Researcher: The target is a DUF4232 domain-containing protein from Streptomyces: GDHLLVTASNKGTKPCWVTSYPSVKLGDDATALPHSKKDNPGGGHHLTLQPGGTAYSAVNLFDYGSKNHTAQSFALALRGADGHDGPSYSVALKGNKPQFSWSEADVLNWSAKKPYDF

The starting binder is a nanobody, numbered sequentially along its chain: EVQLLESGGGEVQPGGSLRLSCAASGFTVSENDVSWYRQAPGKQREWVSTIMASGRTYYAESVKGRFTISRDNAKNTLYLQMSSLRAEDTAVYYCATIIVRASGPGVSIDIYWGQGTLVTVKP

Computed backbone of the complex, before any changes:
């Protein structure tokens, strides 16, 4: 499988937080990806970021050799404390590998440590 | 260097109005998504409103119909016009900009905050 790293960094001078897992829609999909079944059940409340602090998530892309989808972009939103998504941001991959593919995909909770070696 | 400086807070009666300002430097307000957040005492900071670079506006459900986000591109300044204020609107209000970009094996989200301006809605 493959992974897309999602990094959030607090560039302010006061603490902030990220909640649960990021809302991610791949390509033209109208439905956000599910939370990973292999993830810890945490992330129900929030992860506090001190000034300069960073949180990580990842999109897991599973490739079973058939029923594959491809895309060059995805949409991302942060979740609020009330569970509603904030504004959606479209992100297009560029450069040397401008597209990604998957049979199934899911998303990890925000964590203080990178979930994989990227 | 990105800087955001909020002003316009103060005390107001229920049902009153205030206009908050956020003077920005180090980036162009009209070319970036810019937002207002607020934090009541003892509460988590919550999103209030965003104006996108495109000019599209979004609002939290709790403030729809009462608050209006806008910008003045000549002054590089973001505004929040607040009306029909309620006690639950008492909070420190922050402006913020969020920069989302492709980064290596994925995407990076950088969050910049101002210092805040206090709004108090008196009983």
């Amino acid at each position: 499988g493959d992974h897309l790293l999602v990094t959030a960094s607090n560039k302010g001078t006061k603490p902030c937080w990220v909640t649960s897992y990021p809302s991610v829609k791949l390509g033209d999909d109208a439905t956000a990806l599910p939370h990973s079944k292999k993830d810890n059940p945490g992330g129900g409340h929030h992860l506090t970021l001190q000034p300069g602090g960073t949180a990580y998530s990842a999109v897991n892309l599973f490739d079973y050799g058939s029923k594959n989808h491809t895309a060059q972009s995805f949409a991302l939103a942060l979740r609020g404390a009330d569970g509603h998504d904030g504004p959606s941001y479209s992100v297009a991959l560029k450069g040397n590998k401008p597209q990604f593919s998957w049979s199934e995909a899911d998303v990890l909770n925000w964590s203080a440590k990178k979930p994989y070696d990227f | 260097e990105v800087q955001l400086l909020e002003s316009g807070g103060g005390e107001v009666q229920p049902g009153g109005s205030l206009r908050l300002s956020c003077a920005a430097s180090g980036f162009t307000v009209s070319e970036n998504d810019v937002s207002w957040y607020r934090q009541a005492p003892g509460k988590q900071r919550e999103w209030v409103s965003t104006i996108m670079a495109s000019g599209r506006t979004y609002y939290a459900e709790s403030v729809k119909g009462r608050f209006t986000i806008s910008r003045d591109n000549a002054k590089n300044t973001l505004y929040l016009q607040m009306s029909s204020l309620r006690a639950e609107d008492t909070a420190v209000y922050y402006c913020a900009t969020i920069i989302v970009r492709a980064s290596g094996p994925g995407v990076s989200i950088d969050i910049y905050w101002g210092q805040g301006t206090l709004v108090t809605v008196k009983p």

Where do they meet?

Modeller: The binder's CDR3 loop pairs with target residues Leu5 to Lys11 through backbone hydrogen bonds, like an added β-strand. CDR1 touches target Tyr89, CDR2 touches target Pro87, and the framework adds further contacts. All structures and binding effects here are computed, so experiments might disagree.

Researcher: With the starting binder as the template, what does I111D do?

Modeller: Predicted affinity is far lower. Binder Ile111 makes backbone hydrogen bonds with target Ser9 and Lys11, whereas the aspartate design has no reliable placement. A charge may be costly to shield from water here.

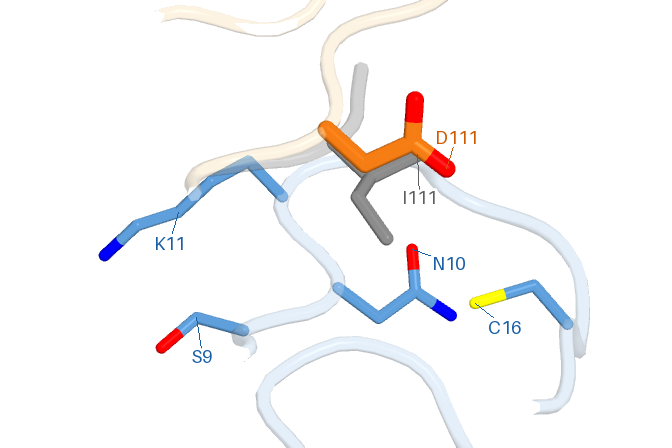
I111D beside target Ser9 and Lys11, with the old side chain gray, the new one orange and target residues blue. In every panel, a dashed line is a polar contact in that particular model; the description keeps to bonds found in a majority of the models.

Researcher: What about P105T/S108T/I111H, all in CDR3?

Modeller: This design has lower predicted affinity. Thr105 loses proline's packing on target Leu5, Thr108 rests against target Thr7, and His111 keeps the backbone pairing while adding contacts with target Ser9 and Leu78. The contacts don't explain the drop, and no single mutation can be blamed.

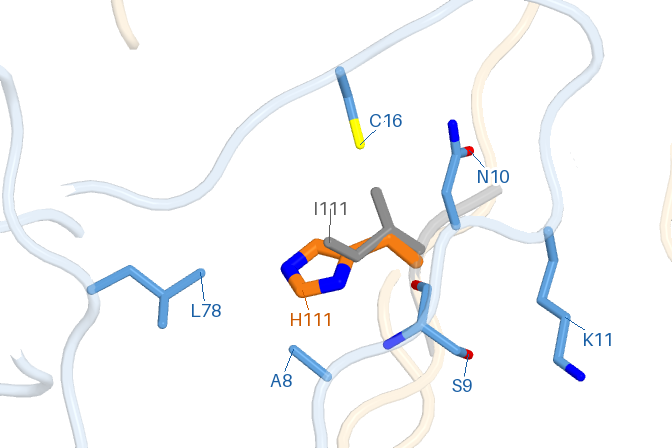
I111H with target Ser9, Lys11 and Leu78.

Researcher: And V107I?

Modeller: Predicted affinity is about the same. Isoleucine keeps the backbone bonds to target Leu5 and Thr7 and the packing on target Phe74, though it loses valine's contacts with target Val6 and Val91. Both side chains are β-branched and suit a strand.

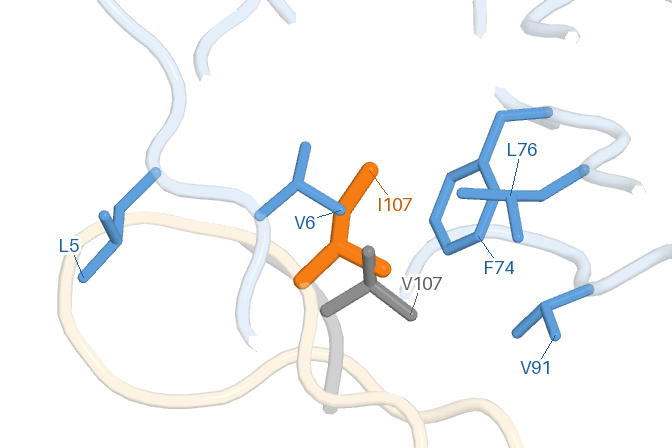
V107I with target Val6, Phe74 and Val91.

Researcher: How does T50L in CDR2 fare?

Modeller: It leaves predicted affinity essentially unchanged. Threonine and leucine both lie against target Pro87, suggesting that the hydroxyl is dispensable.

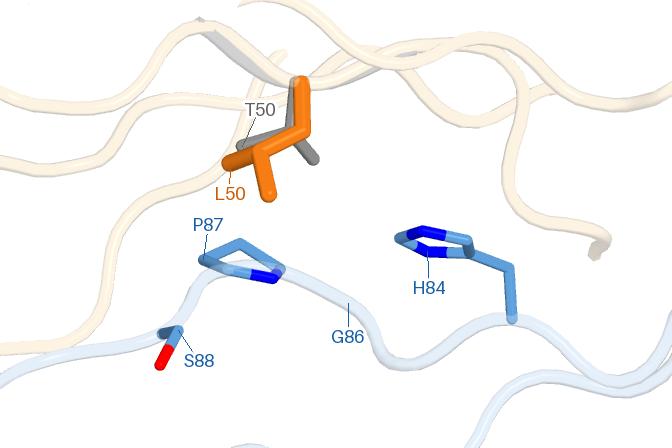
T50L near target Pro87, with the old binder laid onto the new pose.

Researcher: What happens with I111R?

Modeller: Predicted affinity is much lower. The template's pairing with target Ser9 and Lys11 gives way to an uncertain binding mode. Since aspartate behaves similarly, this position seems to reject either charge.

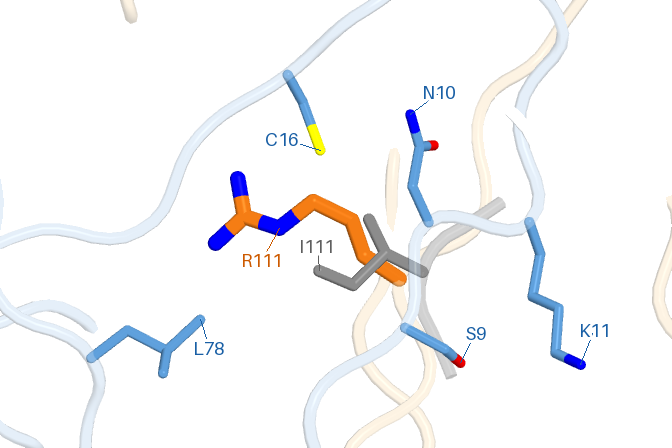
I111R with target Ser9, Lys11 and Leu78.

Researcher: And I109V, in the middle of the paired strand?

Modeller: There is little change in predicted affinity. Although smaller, valine preserves the backbone bonds to target Thr7 and Ser9 and the hydrophobic contacts with target Ala8 and Leu76.

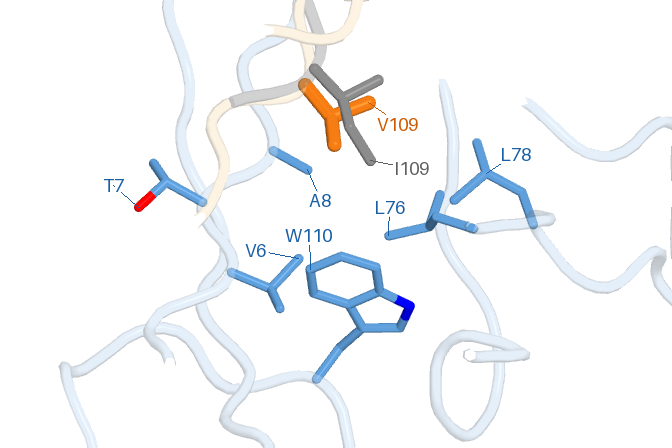
I109V with target Ala8 and Leu76.

Researcher: What about I109H?

Modeller: That makes predicted affinity far lower. Isoleucine sits against target Ala8 and Leu76, but with histidine the binder cannot be placed with confidence. A polar, rigid ring probably fits this nonpolar patch poorly.

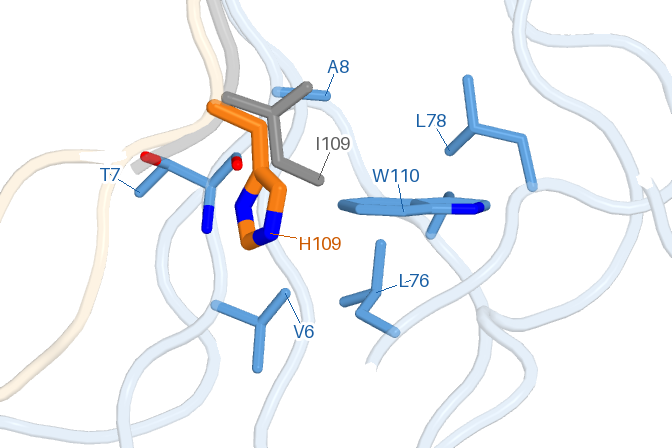
I109H with target Ala8, Leu76 and Leu78.

Researcher: What does P105T do alone?

Modeller: Predicted affinity holds steady. Threonine gives up packing on target Leu5 but retains the backbone bond to it and the contact with target Phe118. The earlier triple's decline therefore probably involves its other mutations.

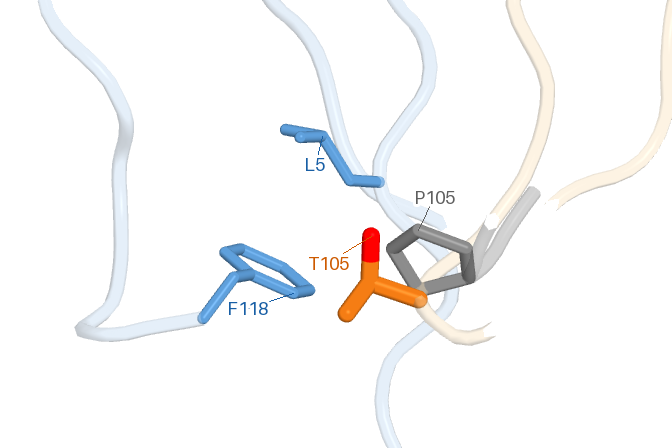
P105T with target Leu5 and Phe118.

Researcher: And D110Y in CDR3?

Modeller: Predicted affinity is similar to the template's. Aspartate touches target Lys11, and tyrosine touches both that lysine and target Ser9. The negative charge appears unnecessary despite its positive neighbour.

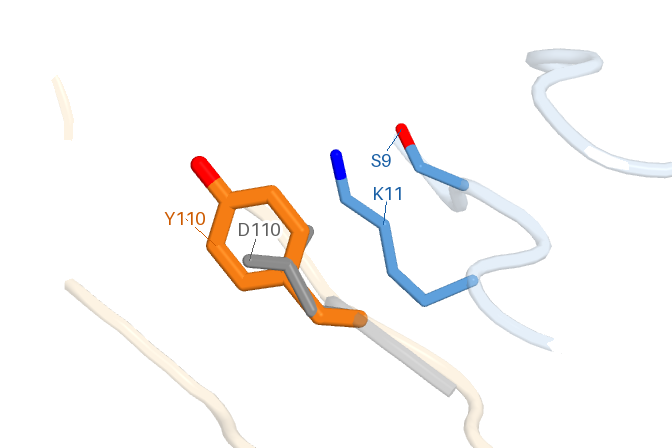
D110Y with target Ser9 and Lys11.

Researcher: How about S108A?

Modeller: Predicted affinity hardly moves. Serine and alanine both only graze target Thr7, so the hydroxyl probably contributes little. The starting binder remains the template.

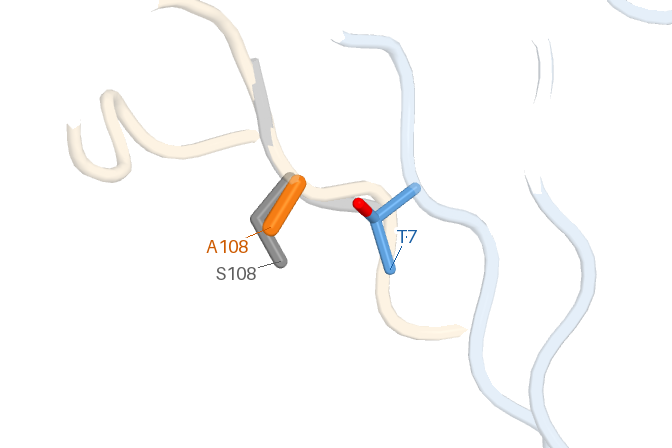
S108A beside target Thr7.

Researcher: What does A102F in CDR3 do?

Modeller: Predicted affinity is higher. Alanine scarcely reaches target Val91 and Ala92, while phenylalanine packs against both, plus target Phe74, Leu93 and Phe100. The ring plausibly covers a hydrophobic patch that a methyl group leaves open. This design becomes the template.

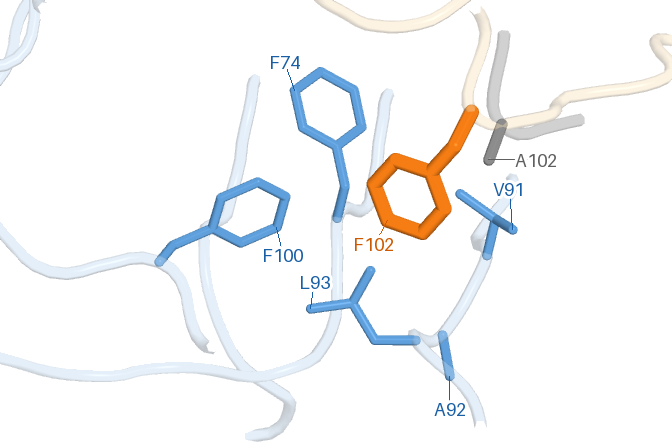
A102F with target Phe74, Val91, Leu93 and Phe100.

Researcher: And G106H on that template?

Modeller: It gives higher predicted affinity and is carried forward. Glycine only brushes target Leu4 and Leu5, whereas histidine lies against target Phe118. Binder Ile111 also gains packing on target Ser9 and Leu78, though binder Phe102 and Pro105 lose some contacts. The new contact between rings may account for the gain.

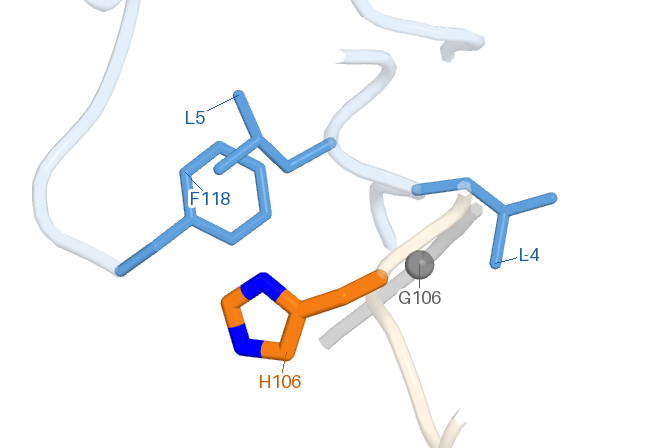
G106H with target Leu4, Leu5 and Phe118.

Researcher: What about M52Y in CDR2?

Modeller: Predicted affinity stays level, so the template keeps methionine. That residue has no lasting target contact, and tyrosine merely skims target Gly86 and Ser88, apparently too lightly to matter.

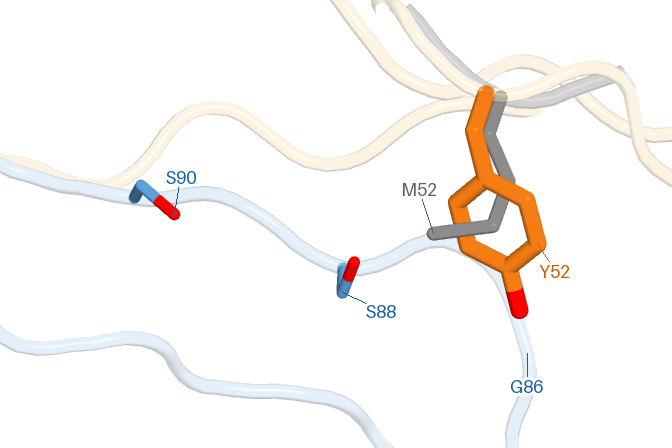
M52Y near target Gly86 and Ser88.

Researcher: How does F102A/V107I/I111H compare?

Modeller: Its predicted affinity is far lower. Ala102 gives up the ring's packing on target Phe74, Leu93 and Phe100. Ile107 trades target Val6 for Leu4, and His111 packs against target Cys16 instead of Ser9 and Leu78. Losing the ring probably matters, given A102F alone, but the mutations' shares cannot be separated.

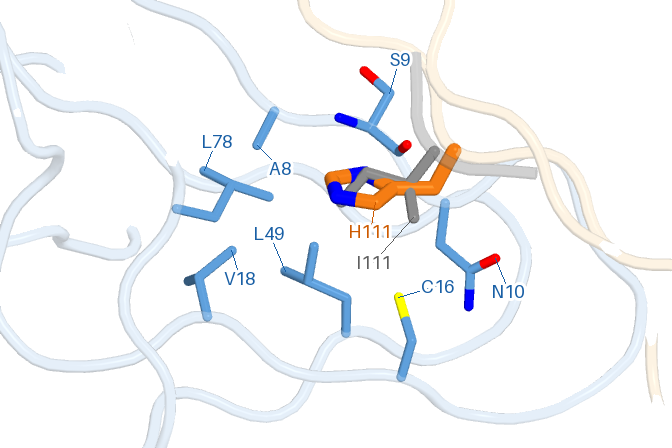
I111H with target Ser9, Cys16 and Leu78.

Researcher: And V100W in CDR3?

Modeller: Predicted affinity is lower. Both residues touch target Val91, so the contacts offer no clear reason. Tryptophan may be too bulky here.

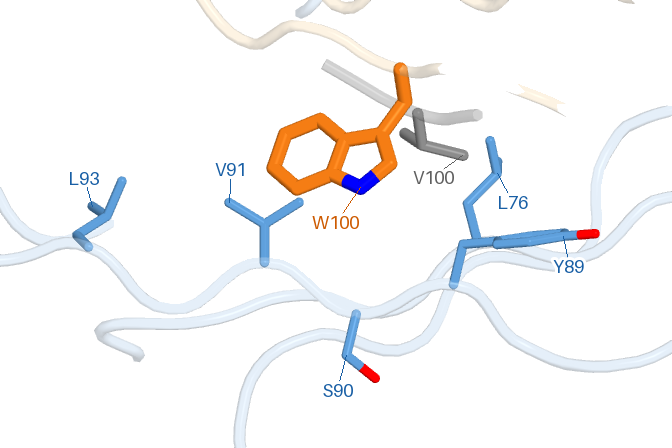
V100W with target Tyr89 and Val91.

Researcher: What does P105S do?

Modeller: It makes no appreciable difference to predicted affinity, and proline stays. Serine keeps the backbone bond to target Leu5, as threonine does, suggesting that the main chain matters most here.

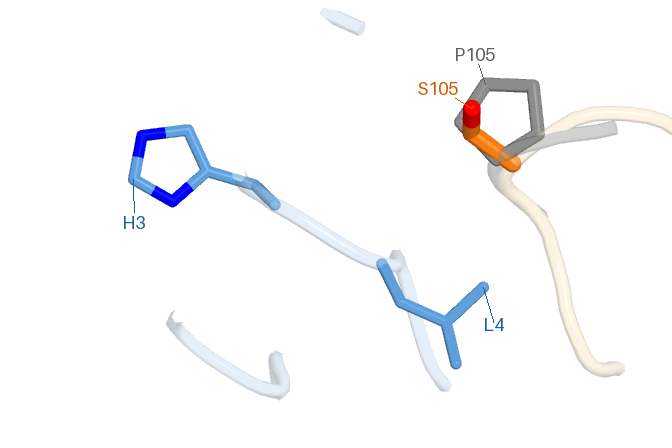
P105S near target His3 and Leu4.

Researcher: What about D33H/M52Y/I109L, spanning all three CDRs?

Modeller: Predicted affinity is higher, making this the template. His33 keeps aspartate's contact with target Tyr89, and both His33 and Tyr52 now pack against target Pro87 and hydrogen-bond to the backbone of target Ser88. Leu109 retains the strand pairing but loses isoleucine's packing on target Val6, Ala8 and Leu76. The new contacts may outweigh that loss, though no mutation can be credited individually, and M52Y alone is neutral.

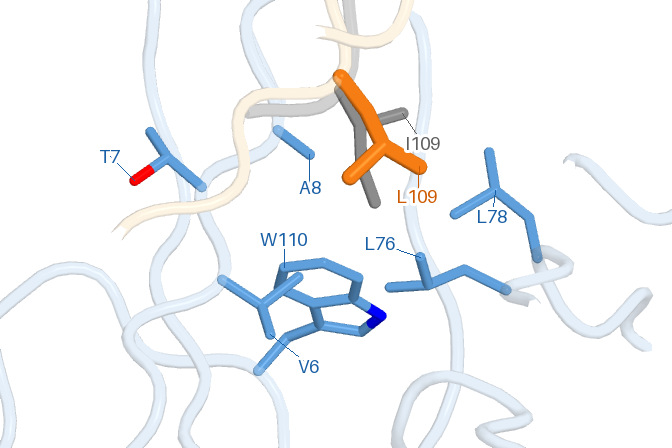
I109L with target Val6, Ala8 and Leu76.

Researcher: And H33V/I98V/Y112E?

Modeller: The combination has higher predicted affinity and is kept. Val33 holds target Tyr89 but loses target Pro87 and Ser88. In CDR3, Val98 keeps target Tyr89 and loses target Leu78, while Glu112 replaces tyrosine against target Lys11. Binder Tyr94 also gains a hydrogen bond to target Lys14. Attraction between glutamate and lysine could help, but no design isolates it.

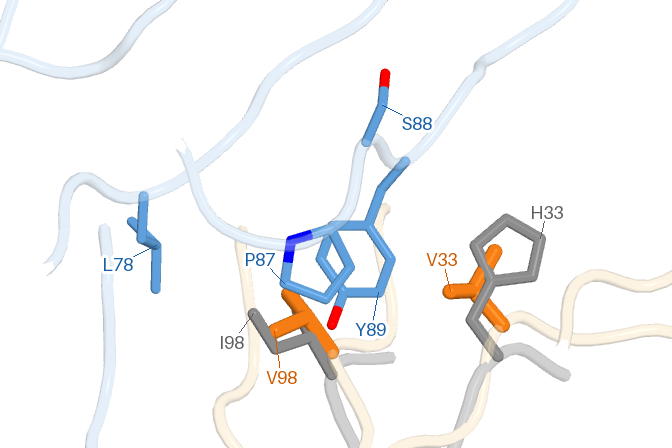
H33V and I98V with target Leu78, Pro87, Ser88 and Tyr89.

Researcher: Which design is best overall?

Modeller: That one, with far higher predicted affinity than the start and a confidently modelled interface. It carries D33V/M52Y/I98V/A102F/G106H/I109L/Y112E: EVQLLESGGGEVQPGGSLRLSCAASGFTVSENVVSWYRQAPGKQREWVSTIYASGRTYYAESVKGRFTISRDNAKNTLYLQMSSLRAEDTAVYYCATVIVRFSGPHVSLDIEWGQGTLVTVKP

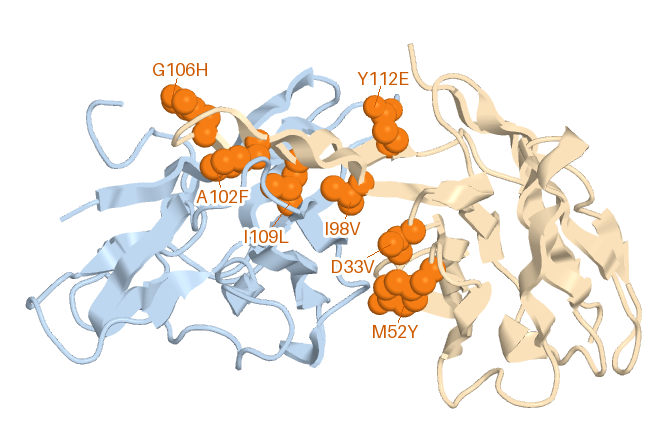
The final complex, with the target pale blue, the binder pale orange and side chains that differ from the start as orange spheres.

Researcher: What does this target want from a binder?

Modeller: The predictions favor a CDR3 strand whose positions 105, 107, 109 and 111 pair with the target backbone from Leu5 to Lys11, with aliphatic side chains at the last three. The clearest gains come from binder Phe102 against target Phe74, Leu93 and Phe100, and binder His106 against target Phe118.

The best design also sets valines at binder positions 33, 98 and 100 against target Tyr89, Tyr52 by target Ser88, and Glu112 by target Lys11, although the mutations among these are favored only in combination. Binder positions 50, 105, 108 and 110 tolerate the single mutations tried. The predictions argue against either charge at binder position 111, histidine at 109 and tryptophan at 100.